Student: The site on the CARD domain of mouse caspase recruitment domain-containing protein 19 is largely helical, with small hydrophobic side chains set among charged and polar ones. How does a nanobody cover the greasy parts while satisfying the polar groups?

The target sequence: DRLVQDTPFLTGQGRLSEQQVDRIILQLNRYYPQILTNKEAEKFRNPKASLRVRLCDLLSHLQQRGERHCQEFYRALYIHAQPLHSHLPSRY

The starting nanobody: EVQLVESGGGVVQPGGSLRLSCAASGFISEDDGMSWVRQAPGKGPEWVSWIFLGNDSTFYADSVKGRFTISRDNSKNTLYLQMNSLRPEDTALYYCARDDYYGSSWHLDYSSQGTLVTVSS

Tutor: We can follow one substitution per step, each compared with the parent sequence, the best design so far. Both the structures and the effects on binding are predictions and may be mistaken. Numbering runs sequentially along each chain, without an antibody scheme.

Student: The binder's Tyr101 lies against target Gly12, Gln13 and Arg52. What does Tyr101→His do?

Tutor: It is predicted to be harmless but no better, so tyrosine stays. Histidine hydrogen-bonds to target Gln13, and binder Tyr102 gains a backbone hydrogen bond to target Arg15, perhaps offsetting lost contact with Gly12 and Arg52.

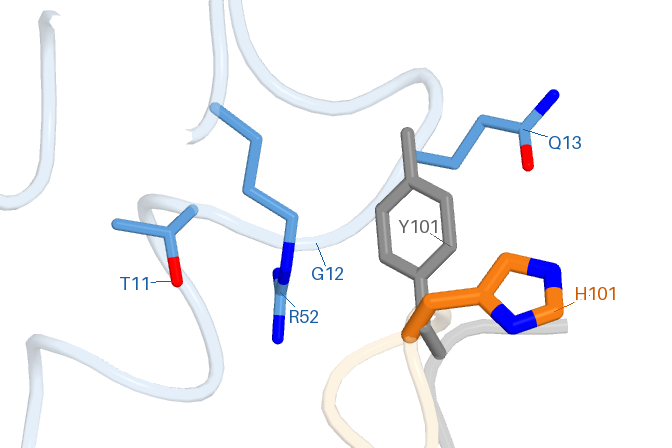
Tyr101→His, with the old side chain gray, the new one orange, and target Thr11, Gly12, Gln13 and Arg52 blue. Here and below, any dashes link polar atoms that lie close in one sampled model; the discussion ignores those that don't recur across predictions.

Student: Binder Ser57 hydrogen-bonds to target Asp57. What about Ser57→Trp?

Tutor: That is expected to reduce affinity sharply. No reliable binding arrangement emerges, possibly because an indole cannot fit where the small hydroxyl sits.

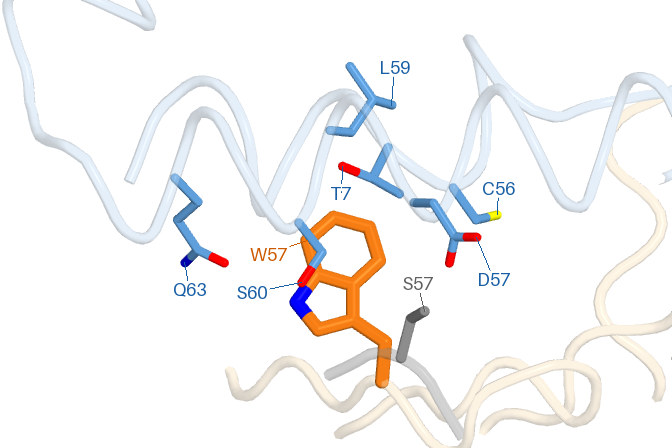
Ser57→Trp beside target Cys56, Asp57 and Ser60.

Student: And Trp106→Tyr, where the binder rests on target Phe9 and Pro89?

Tutor: Predicted affinity is about unchanged, and tryptophan is kept. Tyrosine reaches the same partners, so its ring seems an adequate substitute.

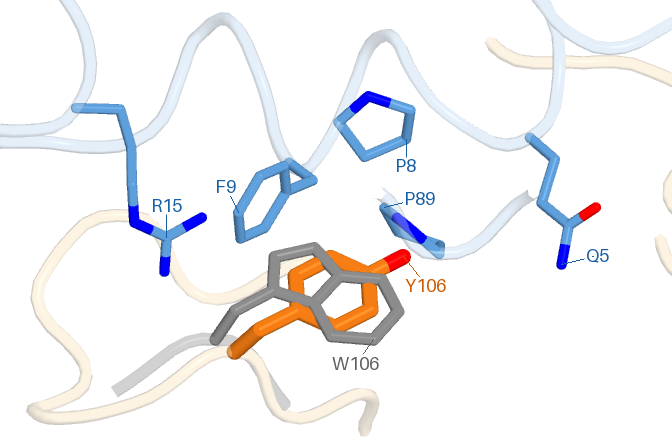
Trp106→Tyr with target Phe9 and Pro89.

Student: Binder Trp50 covers target Thr7, Pro8 and Cys56. How does Trp50→Val fare?

Tutor: It is predicted to be very harmful, leaving the nanobody's placement uncertain. Valine is probably too small to span that patch.

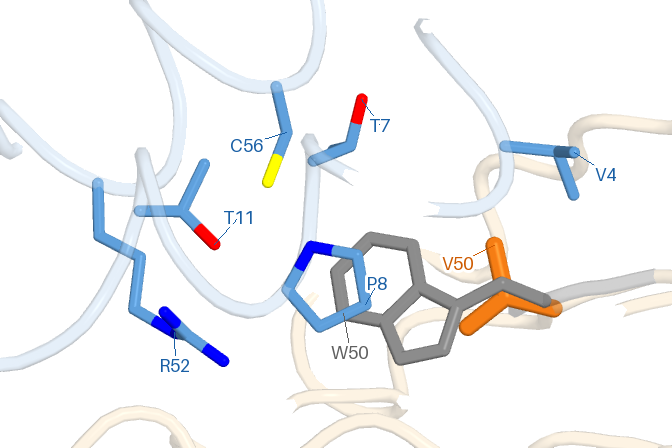
Trp50→Val, overlaid on the parent's pose, near target Thr7, Pro8 and Cys56.

Student: Binder Asp99 only grazes target Pro8 and Arg52. What follows from Asp99→Ile?

Tutor: Affinity is expected to fall. Isoleucine just brushes Pro8, and despite some new contacts elsewhere, binder Asn55 and Ser57 lose their hydrogen bonds to target Asp57, while binder Trp50 leaves target Cys56. The aspartate may support the interface indirectly.

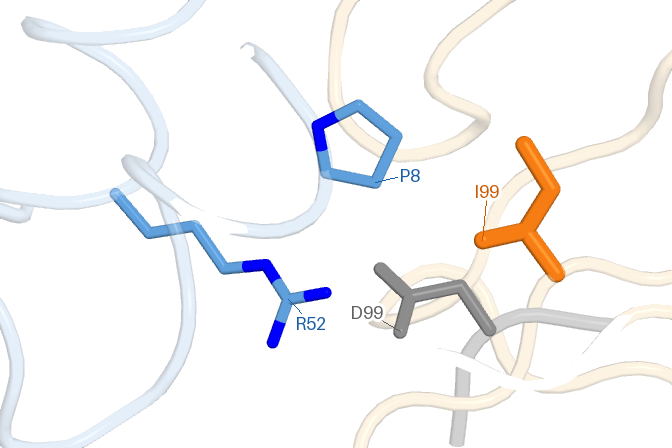
Asp99→Ile with target Pro8 and Arg52.

Student: What about Tyr101→Phe, at the ring beside target Gly12, Gln13 and Arg52?

Tutor: A large loss of affinity is predicted, with no dependable complex. Since histidine is tolerated in this parent sequence, a polar group on the ring may matter.

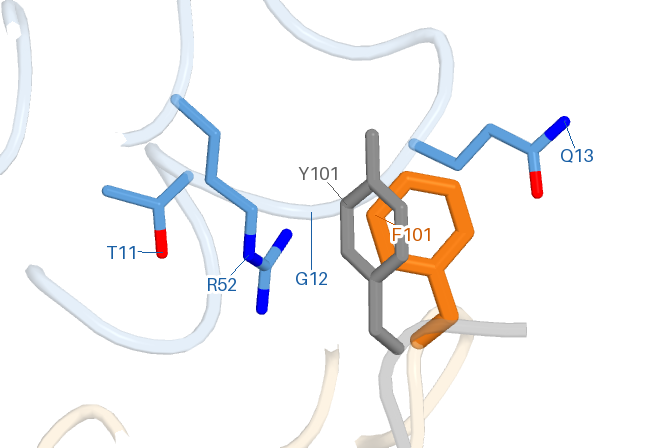
Tyr101→Phe beside target Gly12, Gln13 and Arg52.

Student: Binder Phe52 sits against target Arg52, Val53 and Cys56. What does Phe52→Leu do?

Tutor: It is expected to reduce affinity greatly. The binding geometry becomes uncertain, suggesting that this patch needs a broad, flat ring as well as hydrophobicity.

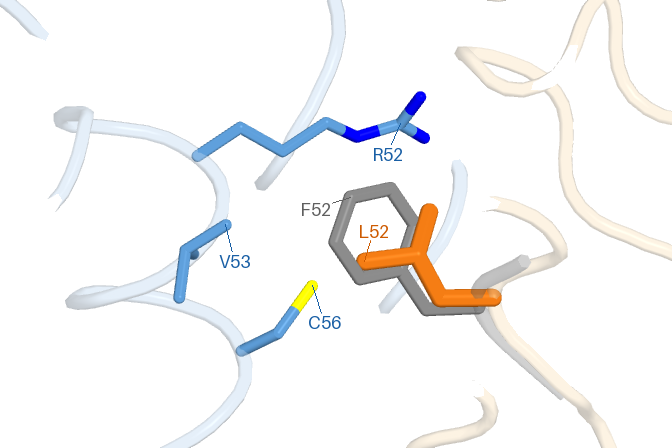
Phe52→Leu with target Arg52, Val53 and Cys56.

Student: Binder Phe59 contacts target Val4, Thr7, Leu59, Ser60 and Gln63. And Phe59→Leu?

Tutor: This is expected to enhance affinity, and it enters the parent sequence. Leucine trades target Leu59 for Leu3 and keeps the other partners. Binder Trp47 now reaches target Val4, and binder Thr58 gains a backbone hydrogen bond to target Ser60. The smaller side chain may let its neighbours settle closer, although binder Glu46 also approaches the like-charged target Asp1.

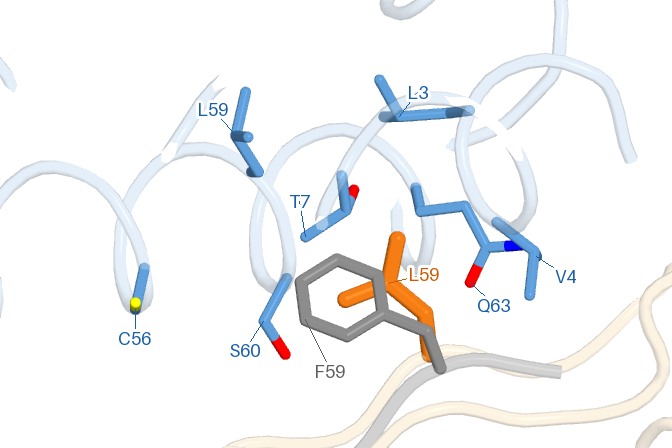
Phe59→Leu among target Leu3, Val4, Thr7, Ser60 and Gln63.

Student: Binder Tyr101 now touches target Thr11, Gly12, Gln13 and Arg52. What does Tyr101→His do here?

Tutor: It is predicted to be very harmful, and no trustworthy arrangement is found. The same substitution is harmless alongside binder Phe59, so tolerance seems to depend on the surrounding sequence. The contacts do not show why.

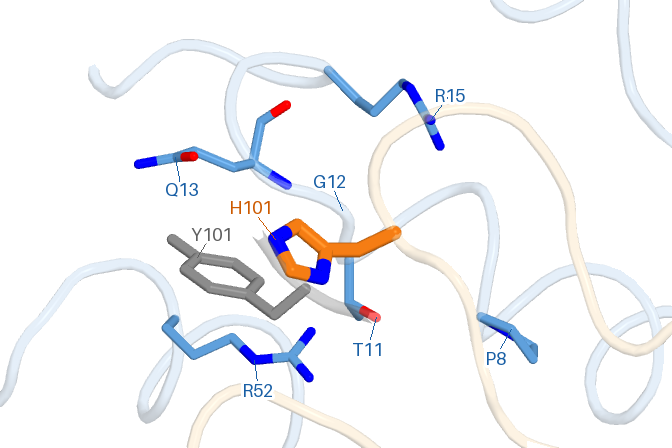
Tyr101→His, overlaid on the parent's pose, near target Thr11, Gln13 and Arg52.

Student: What about Trp50→Met, over target Thr7, Pro8 and Cys56?

Tutor: Expected affinity drops steeply, and the complex is unresolved. Methionine is longer than valine, but apparently neither replaces the wide, rigid indole.

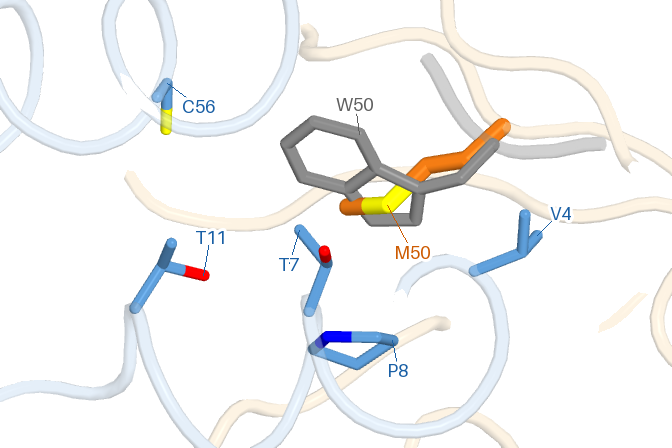
Trp50→Met, overlaid on the parent's pose, with target Thr7, Pro8 and Cys56.

Student: Binder Asp32 makes only glancing contact with target Arg52. How does Asp32→Leu fare?

Tutor: This step is predicted to be helpful, and Leu32 joins Leu59 in the parent sequence. Leucine itself still hardly meets Arg52, but binder Tyr101 gains a hydrogen bond to target Gln13 and a backbone one to Arg52, and binder Lys65 reaches target Gln63. In exchange, binder Asp99 loses a salt bridge to Arg52, while binder Tyr101 and Trp106 lose contact with target Gly12 and Arg15, respectively. The benefit may come from rearranged binder loops.

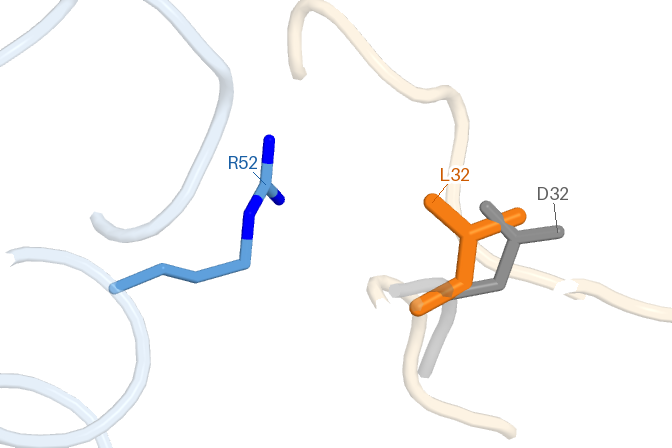
Asp32→Leu near target Arg52.

Student: And Trp106→Phe, against target Phe9 and Pro89?

Tutor: It is expected to reduce affinity severely, with no clear placement. Tryptophan and tyrosine both carry a polar group that phenylalanine lacks. That could matter, though the tyrosine result comes from an earlier parent sequence.

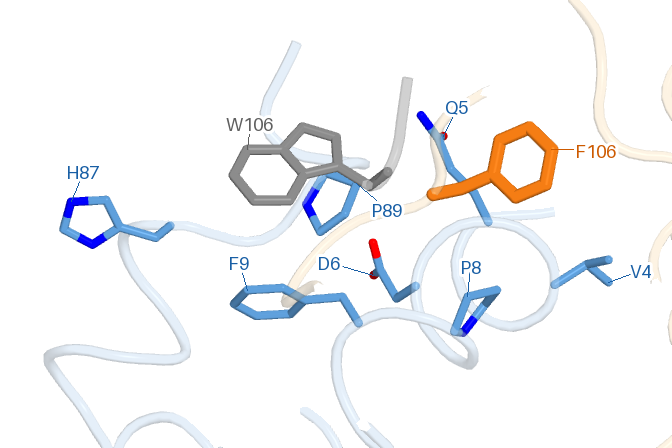
Trp106→Phe, overlaid on the parent's pose, by target Pro8, Phe9 and Pro89.

Student: Binder Tyr101 now lies against target Gln13 and hydrogen-bonds with it and Arg52. What does Tyr101→Glu do?

Tutor: The prediction is strongly harmful, without a reliable complex. A nearby arginine might seem to invite a carboxylate, but charge apparently cannot replace the phenol ring.

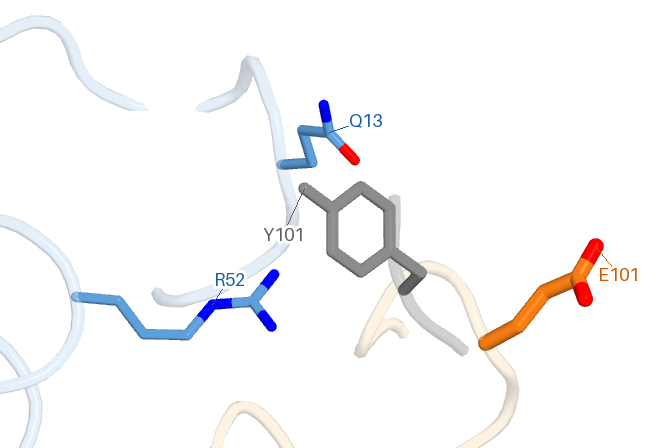
Tyr101→Glu with target Gln13 and Arg52.

Student: What about Ser57→Arg, at the binder's hydrogen bond to target Asp57?

Tutor: Much weaker binding is predicted, and the orientation is uncertain. Arginine could pair with aspartate in principle, but like tryptophan it is probably too bulky here.

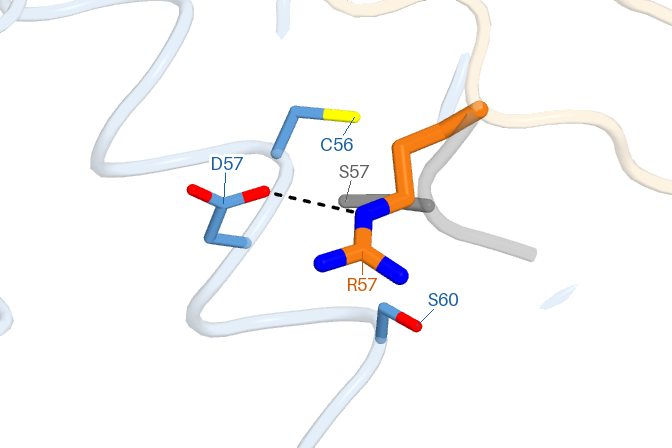
Ser57→Arg beside target Cys56, Asp57 and Ser60.

Student: And Ser57→His, replacing that same hydrogen-bonding hydroxyl?

Tutor: It too is predicted to be very harmful. Histidine leans on target Cys56 and Ser60 without the bond to Asp57, and the nanobody shifts. Contacts with target Arg52 are gained, but binder Trp47, Thr58 and Leu59 each lose an interaction. Together, the replacements suggest that this position needs a small side chain.

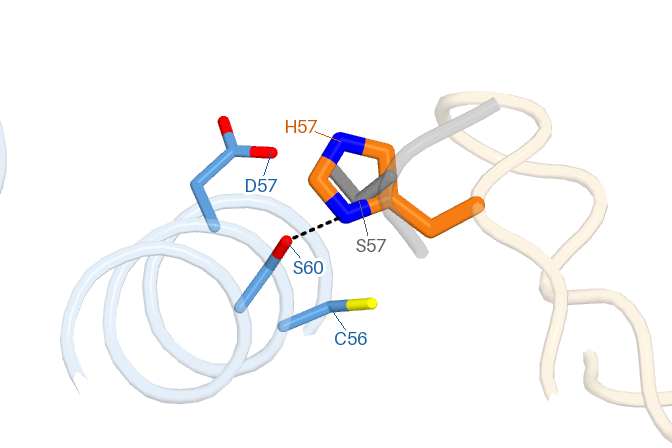
Ser57→His with target Cys56, Asp57 and Ser60.

Student: Binder Ser104 just brushes target Arg15. What follows from Ser104→Gly?

Tutor: Affinity is expected to fall sharply. Glycine has no consistent target contact, binder Tyr101 loses hydrogen bonds to target Gln13 and Arg52, and binder Tyr102 leaves Gln13. Added flexibility may unsettle the loop that positions them.

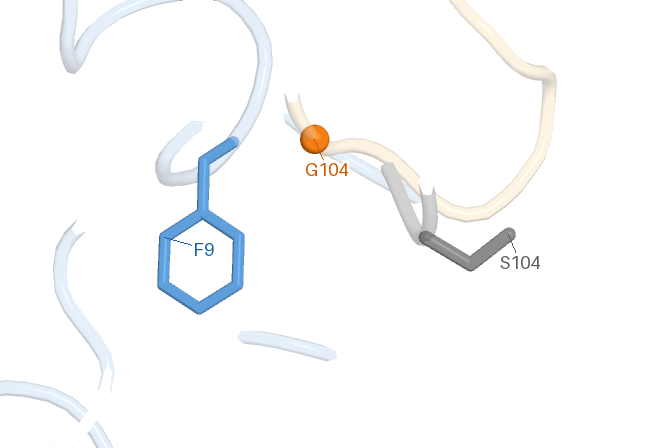
Ser104→Gly near target Phe9, with the parent overlaid on the new pose.

Student: Binder Asp31 has a backbone hydrogen bond with target Arg52. How does Asp31→Trp fare?

Tutor: It is predicted to be highly harmful, with no dependable arrangement. Either the added bulk or the lost negative charge could be responsible.

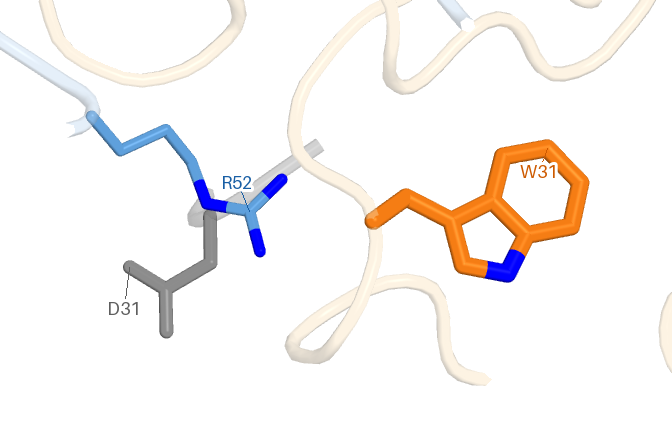
Asp31→Trp, overlaid on the parent's pose, beside target Arg52.

Student: And Asp31→Ala, at that same contact with target Arg52?

Tutor: This is also expected to reduce affinity greatly, again leaving the complex uncertain. Bulk alone cannot explain both results. Although the hydrogen bond involves backbone, aspartate may shape the loop or attract Arg52.

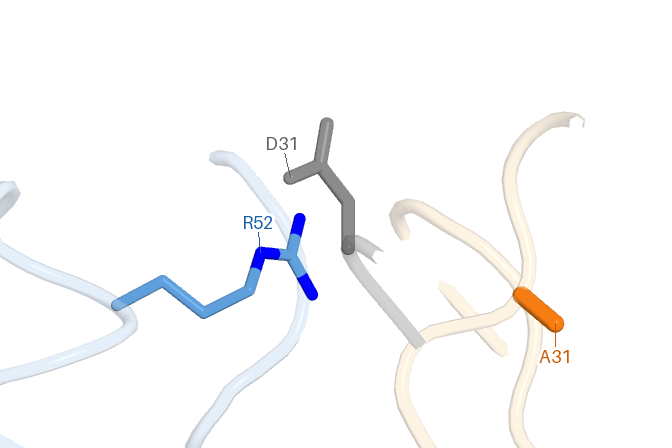
Asp31→Ala, overlaid on the parent's pose, near target Arg52.

Student: Which design comes out best overall?

Tutor: The one carrying Phe59→Leu and Asp32→Leu. Its interface is confidently modelled, and it is predicted to bind far better than the starting nanobody.

Its sequence: EVQLVESGGGVVQPGGSLRLSCAASGFISEDLGMSWVRQAPGKGPEWVSWIFLGNDSTLYADSVKGRFTISRDNSKNTLYLQMNSLRPEDTALYYCARDDYYGSSWHLDYSSQGTLVTVSS

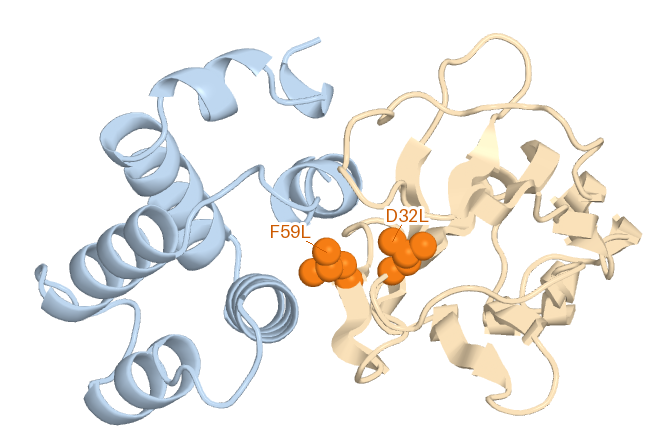
The final complex, with the target pale blue, the binder pale orange, and binder Leu32 and Leu59 as orange spheres.

Student: So what does this target want from a binder?

Tutor: The predictions favor broad aromatics on the helical surface: binder Trp50 over target Thr7, Pro8 and Cys56, and binder Phe52 against target Arg52, Val53 and Cys56. Binder Trp106 covers target Phe9 and Pro89, with tyrosine tolerated there in the starting design. Leucine is preferred at binder position 59, beside target Leu3 and Val4, and at position 32, where its effect seems indirect.

For the polar contacts, they favor a small binder Ser57 joining Asn55 at target Asp57, binder Tyr101 at target Gln13, and binder Asp31 near target Arg52. They disfavor shrinking the aromatics at binder positions 50 and 52, enlarging Ser57, or putting phenylalanine at 101 or 106. They also favor keeping binder Asp99 and Ser104, which make little contact themselves but may hold their neighbours in place.